Fitting a Nanobody to a Lysine-Rich Face of Archaeal uS17

A binder for this face of the small ribosomal subunit protein uS17 must satisfy two kinds of chemistry at once. The target's strands offer a greasy surface, with Leu37, Ile39, Val48 and Ile85 close to exposed backbone. Around it stand charged side chains: Lys42, Lys50, Lys55 and Lys69 on one hand, Glu54, Glu82 and Asp84 on the other. Nonpolar groups need cover, lysines need partners, and the strand backbone needs hydrogen bonds.

The target is uS17 from Archaea, an RNA-binding protein of the ribosome's small subunit.

Target sequence: MTKNIGLDVKAPDKECNDVNCPFHGNLPVRGQVFTGLVISNKMSATVVVKRTFEKLVTKYERYQKRQSKLHAHNPSCIDAKEGDIVKVAECRPLSKTKTFVVVEVV

The binder is a nanobody, numbered sequentially along the chain shown.

Starting nanobody: QVQLQESGGGLVQAGGSLRLSCAASGSTDSIHNIDWDRQAPGKQRELVATIFKYGKINYADSVKGRFTISRDNAKNTVYLQMNSLKPEDTAVYYCNADKKYSDDYFEGYWGQGTQVTVSS

Here is the predicted structure of the unmutated complex.
């Protein structure tokens, strides 16, 4: 029922009927997982996730302080909430701005 | 449009305590959340704690039970009380705020950072 998605994450205890769930539907995910903070879950089946990783910028190196926000699909079996720390994985575009899916609430 | 100023960093022995402050000024009405992040040299930035406008709080596992985030709305200031400090806590600590424009659009603002150094 709950698939092994090939990532080192804890699968959800609940089940769902979401075709875009990597555990219970038909949504392949890539192997790289990002960690972030859910800052909004007001949208249907979607969370806004704040990623805190930074890269050094150019050879004149200034520490880049900005953080990117991304939209991730929120399967109902995971049901991430505002304030949760989550792991997200890249997937095929589910919409123009949604190319990630939540795979674990940490 | 939002300015953040960190203070309270310094040098402290392991086991000691510090209290960081993040004073917000400018157009603060739409601030949705204020976070403390930290970054040690050569390491990735790490989320430490978050306080949301309506009071929900989150902590990184590495600081749970030792750090406390709080807010004084009268002063537009968020605090990070850091107890039982370890050498691993040595980093530049940044406060940052997300201003909400809509349910799916937020704009971030950062302070300059304050150095915390924990000696063994």
């Amino acid at each position: 029922m709950t698939k092994n998605i090939g990532l080192d994450v804890k699968a959800p205890d609940k089940e769902c009927n979401d075709v875009n769930c990597p555990f219970h539907g038909n949504l392949p995910v890539r192997g790289q997982v990002f960690t972030g903070l859910v800052i909004s879950n007001k949208m249907s089946a979607t969370v806004v996730v704040k990623r805190t990783f930074e890269k050094l910028v150019t050879k004149y190196e200034r520490y880049q302080k900005r953080q990117s926000k991304l939209h991730a699909h929120n399967p109902s079996c995971i049901d991430a909430k505002e304030g949760d720390i989550v792991k997200v994985a890249e997937c095929r575009p589910l919409s123009k701005t949604k190319t990630f899916v939540v795979v674990e609430v940490v | 449009q939002v300015q953040l100023q960190e203070s309270g960093g310094g040098l402290v022995q392991a086991g000691g305590s510090l209290r960081l402050s993040c004073a917000a000024s400018g157009s603060t009405d739409s601030i949705h959340n204020i976070d403390w992040d930290r970054q040690a040299p050569g390491k990735q930035r790490e989320l430490v704690a978050t306080i949301f406008k309506y009071g929900k709080i989150n902590y990184a596992d590495s600081v749970k039970g030792r750090f406390t985030i709080s807010r004084d709305n009268a002063k537009n200031t968020v605090y990070l009380q850091m107890n039982s400090l370890k050498p691993e806590d040595t980093a530049v600590y940044y406060c940052n705020a997300d201003k909400k424009y809509s349910d799916d659009y937020f704009e971030g603002y950062w302070g300059q950072g304050t150095q915390v150094t924990v000696s063994s």

Structures and effects alike are computed, not measured: each reported effect rests on how a structure prediction model scored the interface.

In the starting model, the nanobody's Phe52 and Phe106 covered the target's Ile39, while its Asp35 and Asp98 formed salt bridges with the target's Lys50. Asp98 also paired with Lys69. This design was the first baseline.

The first mutant was His32Tyr + Asn33Leu + Phe106Val. In the baseline, the His32 side chain hydrogen-bonded to the backbone of target Ile39, Asn33 grazed Ile39 and Lys50, and Phe106 lay against Ile39, Ser40 and Val48. The combination was predicted to be severely harmful, and the baseline stood. The model gave no dependable placement for the new side chains. Valine is smaller than phenylalanine and may have covered less of the nonpolar surface, but the three mutations cannot be separated.

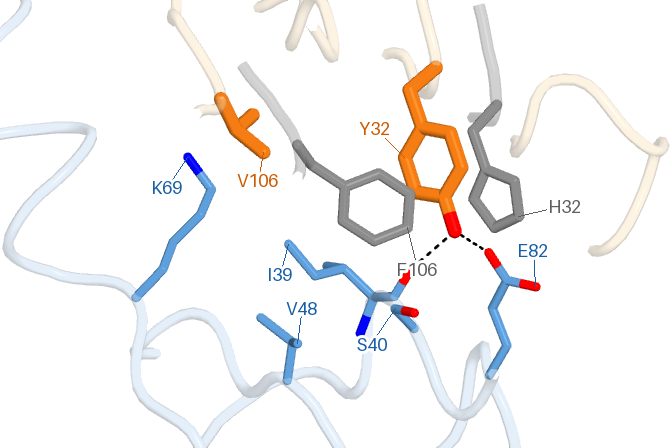
His32Tyr and Phe106Val near target residues Ile39, Ser40, Val48, Lys69 and Glu82, with old side chains in gray, new ones in orange and the target's residues in blue. In every panel, a dashed line is a polar contact in that particular model; the text follows the consensus of the predictions, so the two can differ.

The next mutant was Phe52Tyr + Tyr105Asp. Phe52 had rested on target Ile39, Glu82 and Gly83; Tyr105 had no lasting contact with the target. Together the mutations were predicted to diminish binding greatly, so the baseline was kept. Again no reliable pose emerged. Tyrosine's added polar hydroxyl may have suited the nonpolar surroundings poorly, though Tyr105Asp could have contributed.

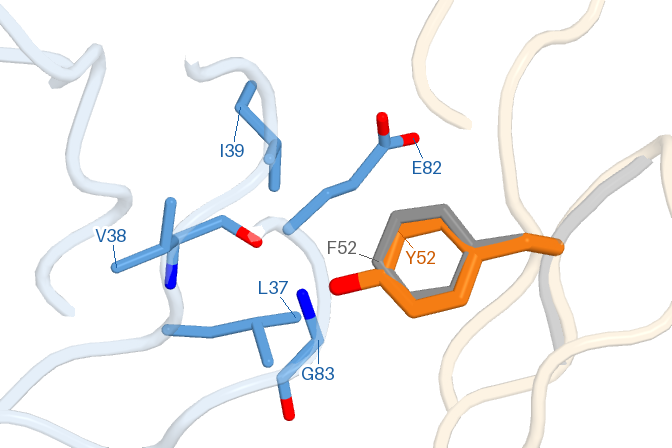
Phe52Tyr, with the mutant laid onto the baseline's pose, beside target residues Leu37, Val38, Ile39, Glu82 and Gly83.

Tyr54Ser + Asp103Glu + Asp104Lys came next. Tyr54 had made no steady contact. Asp103 lay against target Lys42 and made a hydrogen bond to Ser40 through its own backbone. Asp104 lay against Met43 and His71, with a backbone hydrogen bond to His71. The trio was predicted to be helpful and became the new baseline. Ser54 now brushed Glu82, Glu103 kept Lys42 but lost the bond to Ser40, and Lys104 kept all of its predecessor's contacts. These small changes do not explain the gain, which belongs to the three mutations jointly.

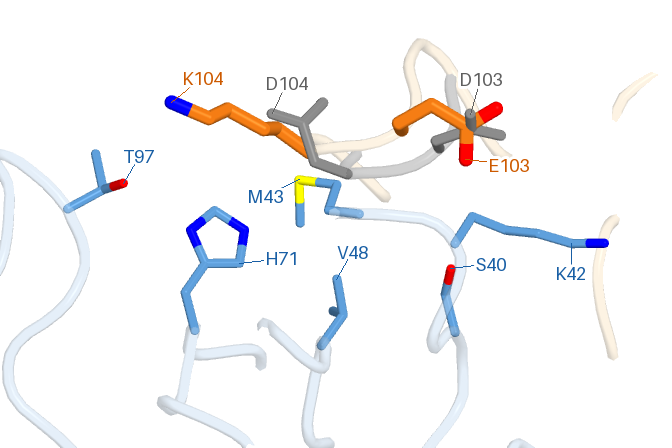
Asp103Glu and Asp104Lys near target residues Ser40, Lys42, Met43, Val48, His71 and Thr97.

Phe52Leu + Asp98Arg + Glu107Trp was then tested. In the new baseline, Phe52 also reached target Leu37, Asp98 contacted and formed salt bridges with Lys50 and Lys69, and Glu107 only skimmed Lys69. This mutant was predicted to be severely harmful and was set aside, with no trustworthy pose. One likely contributor is charge: Arg98 would place a positive group where the target already presents two lysines.

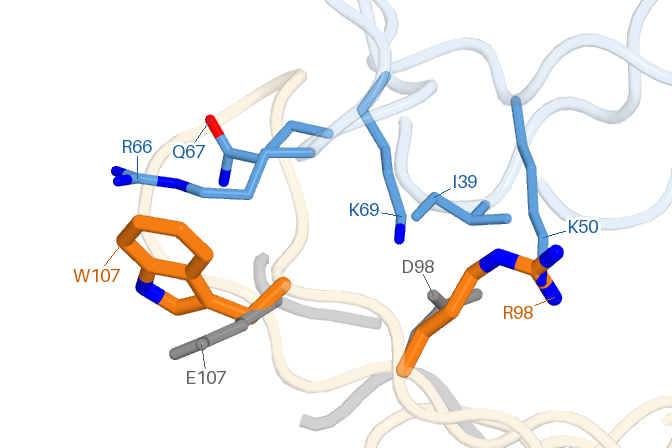
Asp98Arg and Glu107Trp, with the mutant laid onto the baseline's pose, near target residues Ile39, Lys50, Arg66, Gln67 and Lys69.

Asp98Ser + Phe106Leu altered the same acidic position together with the aromatic residue over target Ile39, Ser40 and Val48. A large loss of binding was predicted, and the baseline did not change. The model could not place the new side chains with confidence. Serine carries no charge to pair with Lys50 and Lys69, which probably hurt, but the share owed to Phe106Leu is unknown.

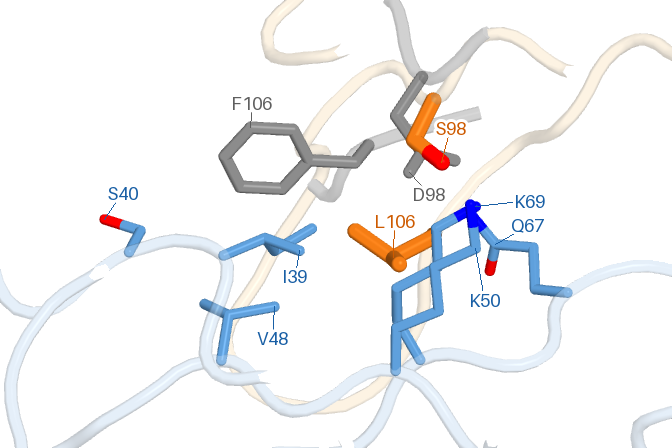
Asp98Ser and Phe106Leu, with the mutant laid onto the baseline's pose, near target residues Ile39, Ser40, Val48, Lys50, Gln67 and Lys69.

Phe52Tyr was next made alone, replacing the ring that lay against target Leu37, Ile39, Glu82 and Gly83. It was predicted to be severely harmful by itself, and the baseline was retained. No clear pose was found. With no second mutation to blame, the extra hydroxyl is the likely problem, since it is the only chemical difference between the two side chains.

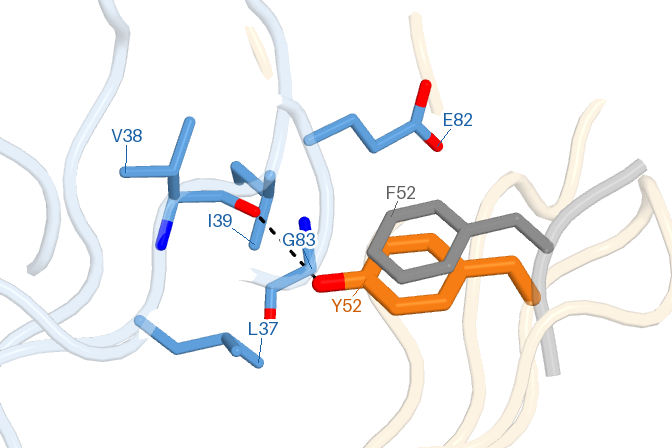
Phe52Tyr beside target residues Leu37, Val38, Ile39, Glu82 and Gly83.

Phe106Trp exchanged one aromatic side chain for a larger one at the position covering target Ile39, Ser40 and Val48. The mutation was predicted to be harmless, with no real gain, so the baseline was not replaced. Trp106 kept all three contacts and added Lys69. Nearby, Glu103 gained hydrogen bonds to Ser40 and His71, while Lys104 lost its contact with Met43 and its bond to His71. A broad aromatic group seems to be accepted here.

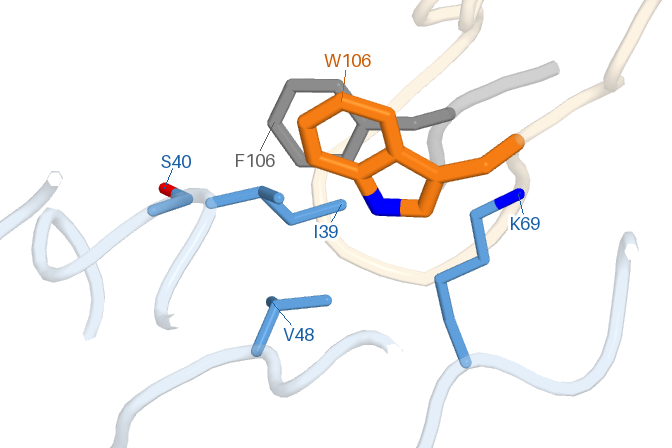
Phe106Trp near target residues Ile39, Ser40, Val48 and Lys69.

Phe52Leu + Tyr105Asp returned to position 52, while Tyr105 still had no steady partner. The pair was predicted to diminish binding greatly and was not carried forward. This time a pose was resolved: Leu52 still met target Glu82 and Gly83 but no longer Leu37 or Ile39, and Asp105 touched nothing lasting. New contacts elsewhere, including the binder's Leu47 with Ile85, did not make up for this. Leucine's smaller, nonaromatic side chain probably gave poorer cover, though the pair was not separated.

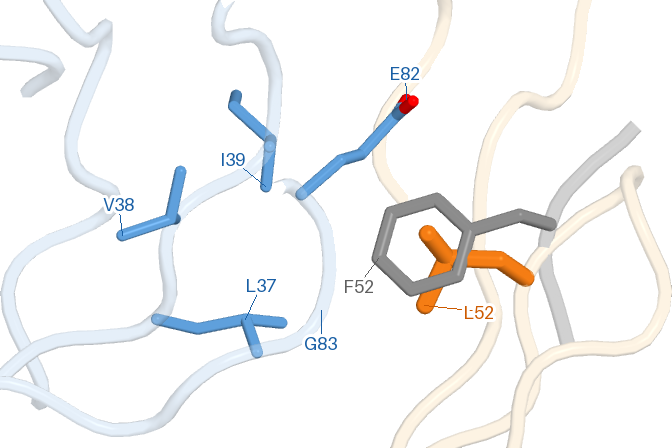
Phe52Leu beside target residues Leu37, Val38, Ile39, Glu82 and Gly83.

Asp35Lys + Glu107His replaced the binder's salt bridge to target Lys50 and a residue that just reached Lys69. The mutant was predicted to be severely harmful, leaving the baseline in place, and its pose was uncertain. Lys35 would bring a positive charge toward Lys50, so repulsion is a reasonable inference, although Glu107His was not tested separately.

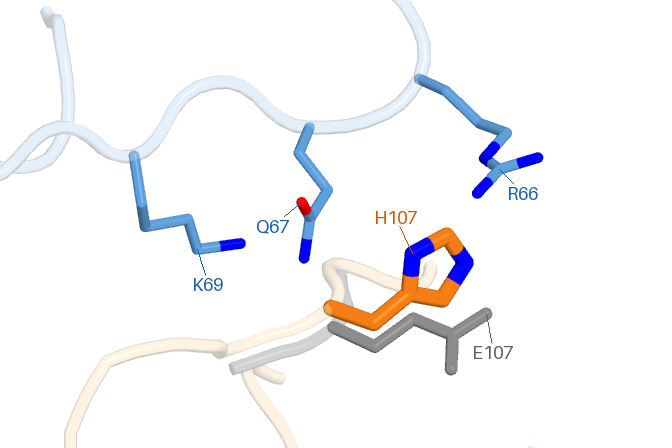
Glu107His, with the mutant laid onto the baseline's pose, near target residues Arg66, Gln67 and Lys69.

Lys104Asp reversed the charge of a residue lying against target Met43 and His71 and bonded to His71 through its backbone. It was predicted to be neutral, and the baseline kept Lys104. Asp104 preserved all of those contacts, while Leu47 lost Thr52 and Lys56 lost its hydrogen bond to the Glu82 backbone. The side chain's charge appears to matter little here.

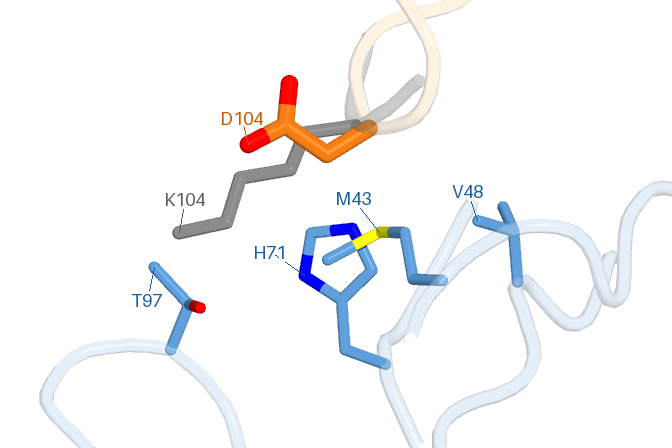
Lys104Asp near target residues Met43, Val48, His71 and Thr97.

His32Asn changed the residue whose side chain bonded to the backbone of target Ile39 and also lay against that residue. The mutation was predicted to boost binding, and Asn32 entered the baseline. Asparagine kept the hydrogen bond but not the broader contact, while the binder's Asp98 now touched Ile39. A smaller polar side chain may fit better here while still serving the backbone.

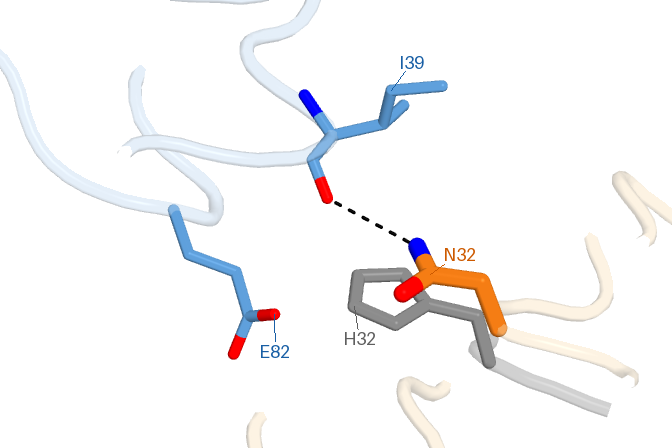
His32Asn near target residues Ile39 and Glu82.

Tyr101Leu altered a residue without a steady target contact. It was predicted to be harmless, neither raising nor lowering binding noticeably, and it was not adopted. Leu101 also stayed clear of the target, which fits the absence of an effect.

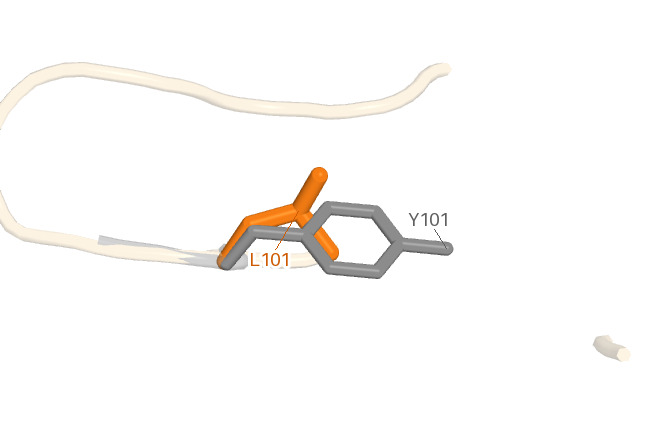
Tyr101Leu, a position with no target residue close enough to be drawn.

Asp98Asn + Phe106Gly changed two contact residues. Asp98 now touched target Ile39, Lys50 and Lys69 and held salt bridges to both lysines; Phe106 covered Ile39, Ser40, Val48 and Lys69. The mutant was predicted to be severely harmful, and the baseline remained. Asn98 kept Ile39 and Lys69, with a hydrogen bond to Lys69, but Gly106 only skimmed Lys69. The whole pose shifted, and the binder's Asp37 took up a salt bridge with Lys50. Glycine has no side chain with which to cover the nonpolar patch, a probable part of the loss.

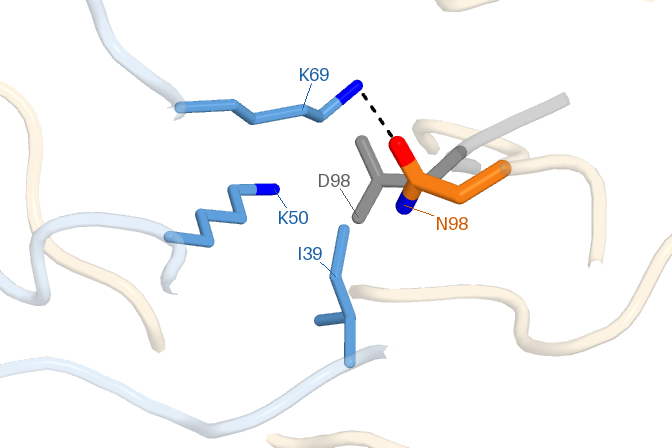
Asp98Asn near target residues Ile39, Lys50 and Lys69.

Asp98Thr tested the acidic position alone, removing the partner of target Lys50 and Lys69. It was predicted to be harmful, plainly but less drastically than the preceding pair, and was not kept. Thr98 had only slight contact with Ile39, Lys50 and Lys69, and Glu107 moved against Arg66. The likely reason is the lost negative charge, which threonine cannot replace.

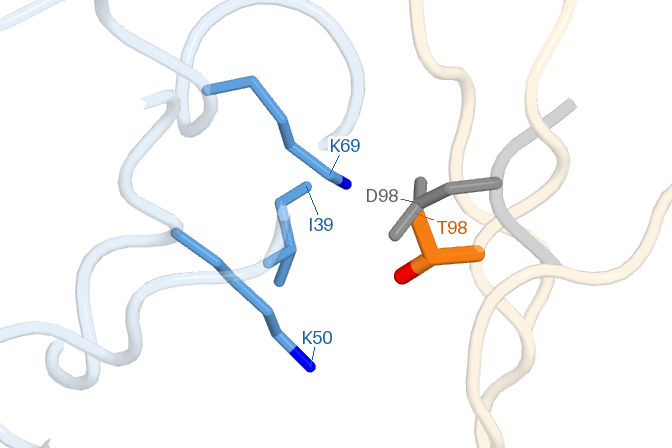
Asp98Thr near target residues Ile39, Lys50 and Lys69.

Ser54Asn + Gly108Gln followed. Ser54 hydrogen-bonded to target Glu82, and Gly108 lightly touched Lys69. The pair was predicted to diminish binding, a plain loss, and the baseline was unchanged. Asn54 kept the bond to Glu82, and Gln108 made only faint contact with Lys50, Gln64 and Lys69. The pose shifted, and Asp98 no longer lay against Ile39 or Lys50. The larger side chain at 108 might have disturbed the fit, but neither mutation was isolated.

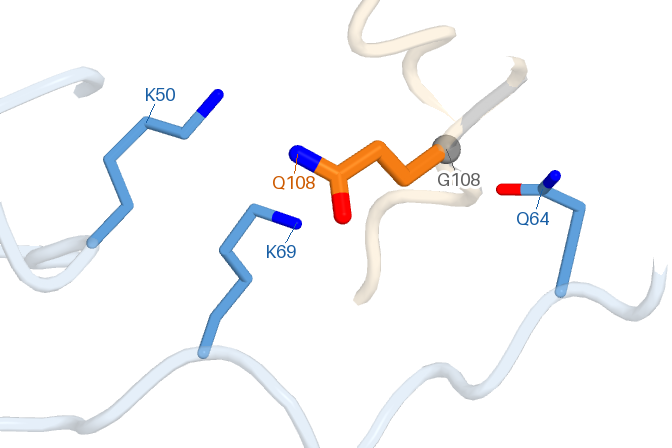
Gly108Gln, with the old binder laid onto the mutant's pose, near target residues Lys50, Gln64 and Lys69.

Asp35Gly + Tyr101Leu removed the binder's Asp35 salt bridge to target Lys50 and changed Tyr101, which had no steady contact. The pair was predicted to be helpful and became the baseline. Neither new residue held the target. Instead, Gln44 reached Lys55, and Arg45 and Leu47 formed backbone-to-backbone hydrogen bonds with Glu54 and Thr52. Tyr101Leu alone had been neutral in this same background, so Asp35Gly probably matters, alone or in combination. Why losing a salt bridge should help is not settled by the contacts.

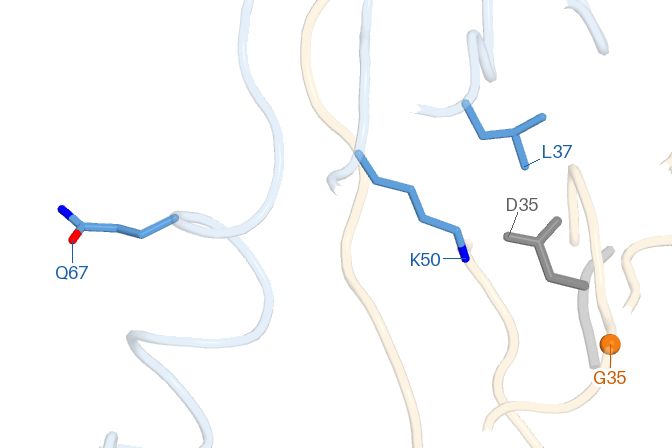
Asp35Gly near target residues Leu37, Lys50 and Gln67.

Phe52Met replaced the ring against target Leu37, Ile39, Glu82 and Gly83 with a flexible, nonaromatic side chain. It was predicted to be severely harmful, and the baseline held. No firm pose was obtained. Methionine is nonpolar too, so greasiness alone seems insufficient; the flat, rigid ring is probably what counts.

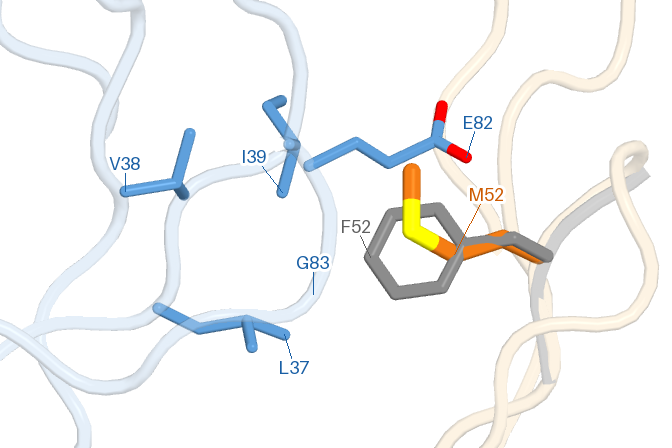
Phe52Met, with the mutant laid onto the baseline's pose, beside target residues Leu37, Val38, Ile39, Glu82 and Gly83.

The best design overall was therefore the one that gained Asp35Gly + Tyr101Leu. It also carried His32Asn, Tyr54Ser, Asp103Glu and Asp104Lys, and it was predicted to bind far better than the starting nanobody.

Final nanobody: QVQLQESGGGLVQAGGSLRLSCAASGSTDSINNIGWDRQAPGKQRELVATIFKSGKINYADSVKGRFTISRDNAKNTVYLQMNSLKPEDTAVYYCNADKKLSEKYFEGYWGQGTQVTVSS

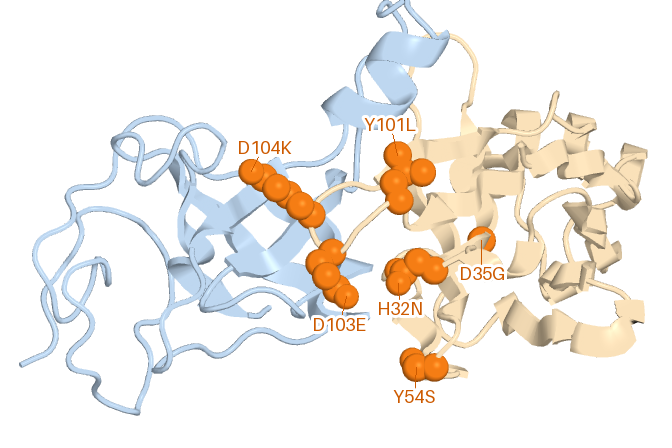
The whole final complex, with the target in pale blue, the binder in pale orange, and the side chains that differ from the start as orange spheres.

For this target, the predictions favor a binder built around two aromatic residues and one acid. Position 52 should stay phenylalanine, over target Leu37, Ile39, Glu82 and Gly83: tyrosine and methionine each failed alone, and leucine failed in both combinations that contained it. Position 106 wants a large aromatic group over Ile39, Ser40 and Val48. Tryptophan matched phenylalanine there, while valine, leucine and glycine appeared only in mutants that fared badly, always with other mutations.

Position 98 wants aspartate, to pair with Lys50 and Lys69. Threonine alone was harmful, and arginine, serine and asparagine appeared only in combinations with severe losses. At position 32, a small polar side chain such as asparagine is favored, bonding to the Ile39 backbone. Position 35 needs no acid, since glycine was part of a helpful pair; lysine there was part of a harmful one.

Serine at 54 can bond to Glu82, though its own share of the gain is unknown. Position 104 accepted either charge. The clearest things to avoid are replacing Phe52 and removing the acid at 98. With less certainty, the predictions also advise against shrinking residue 106 or pointing new positive charge at the target's Lys50 and Lys69.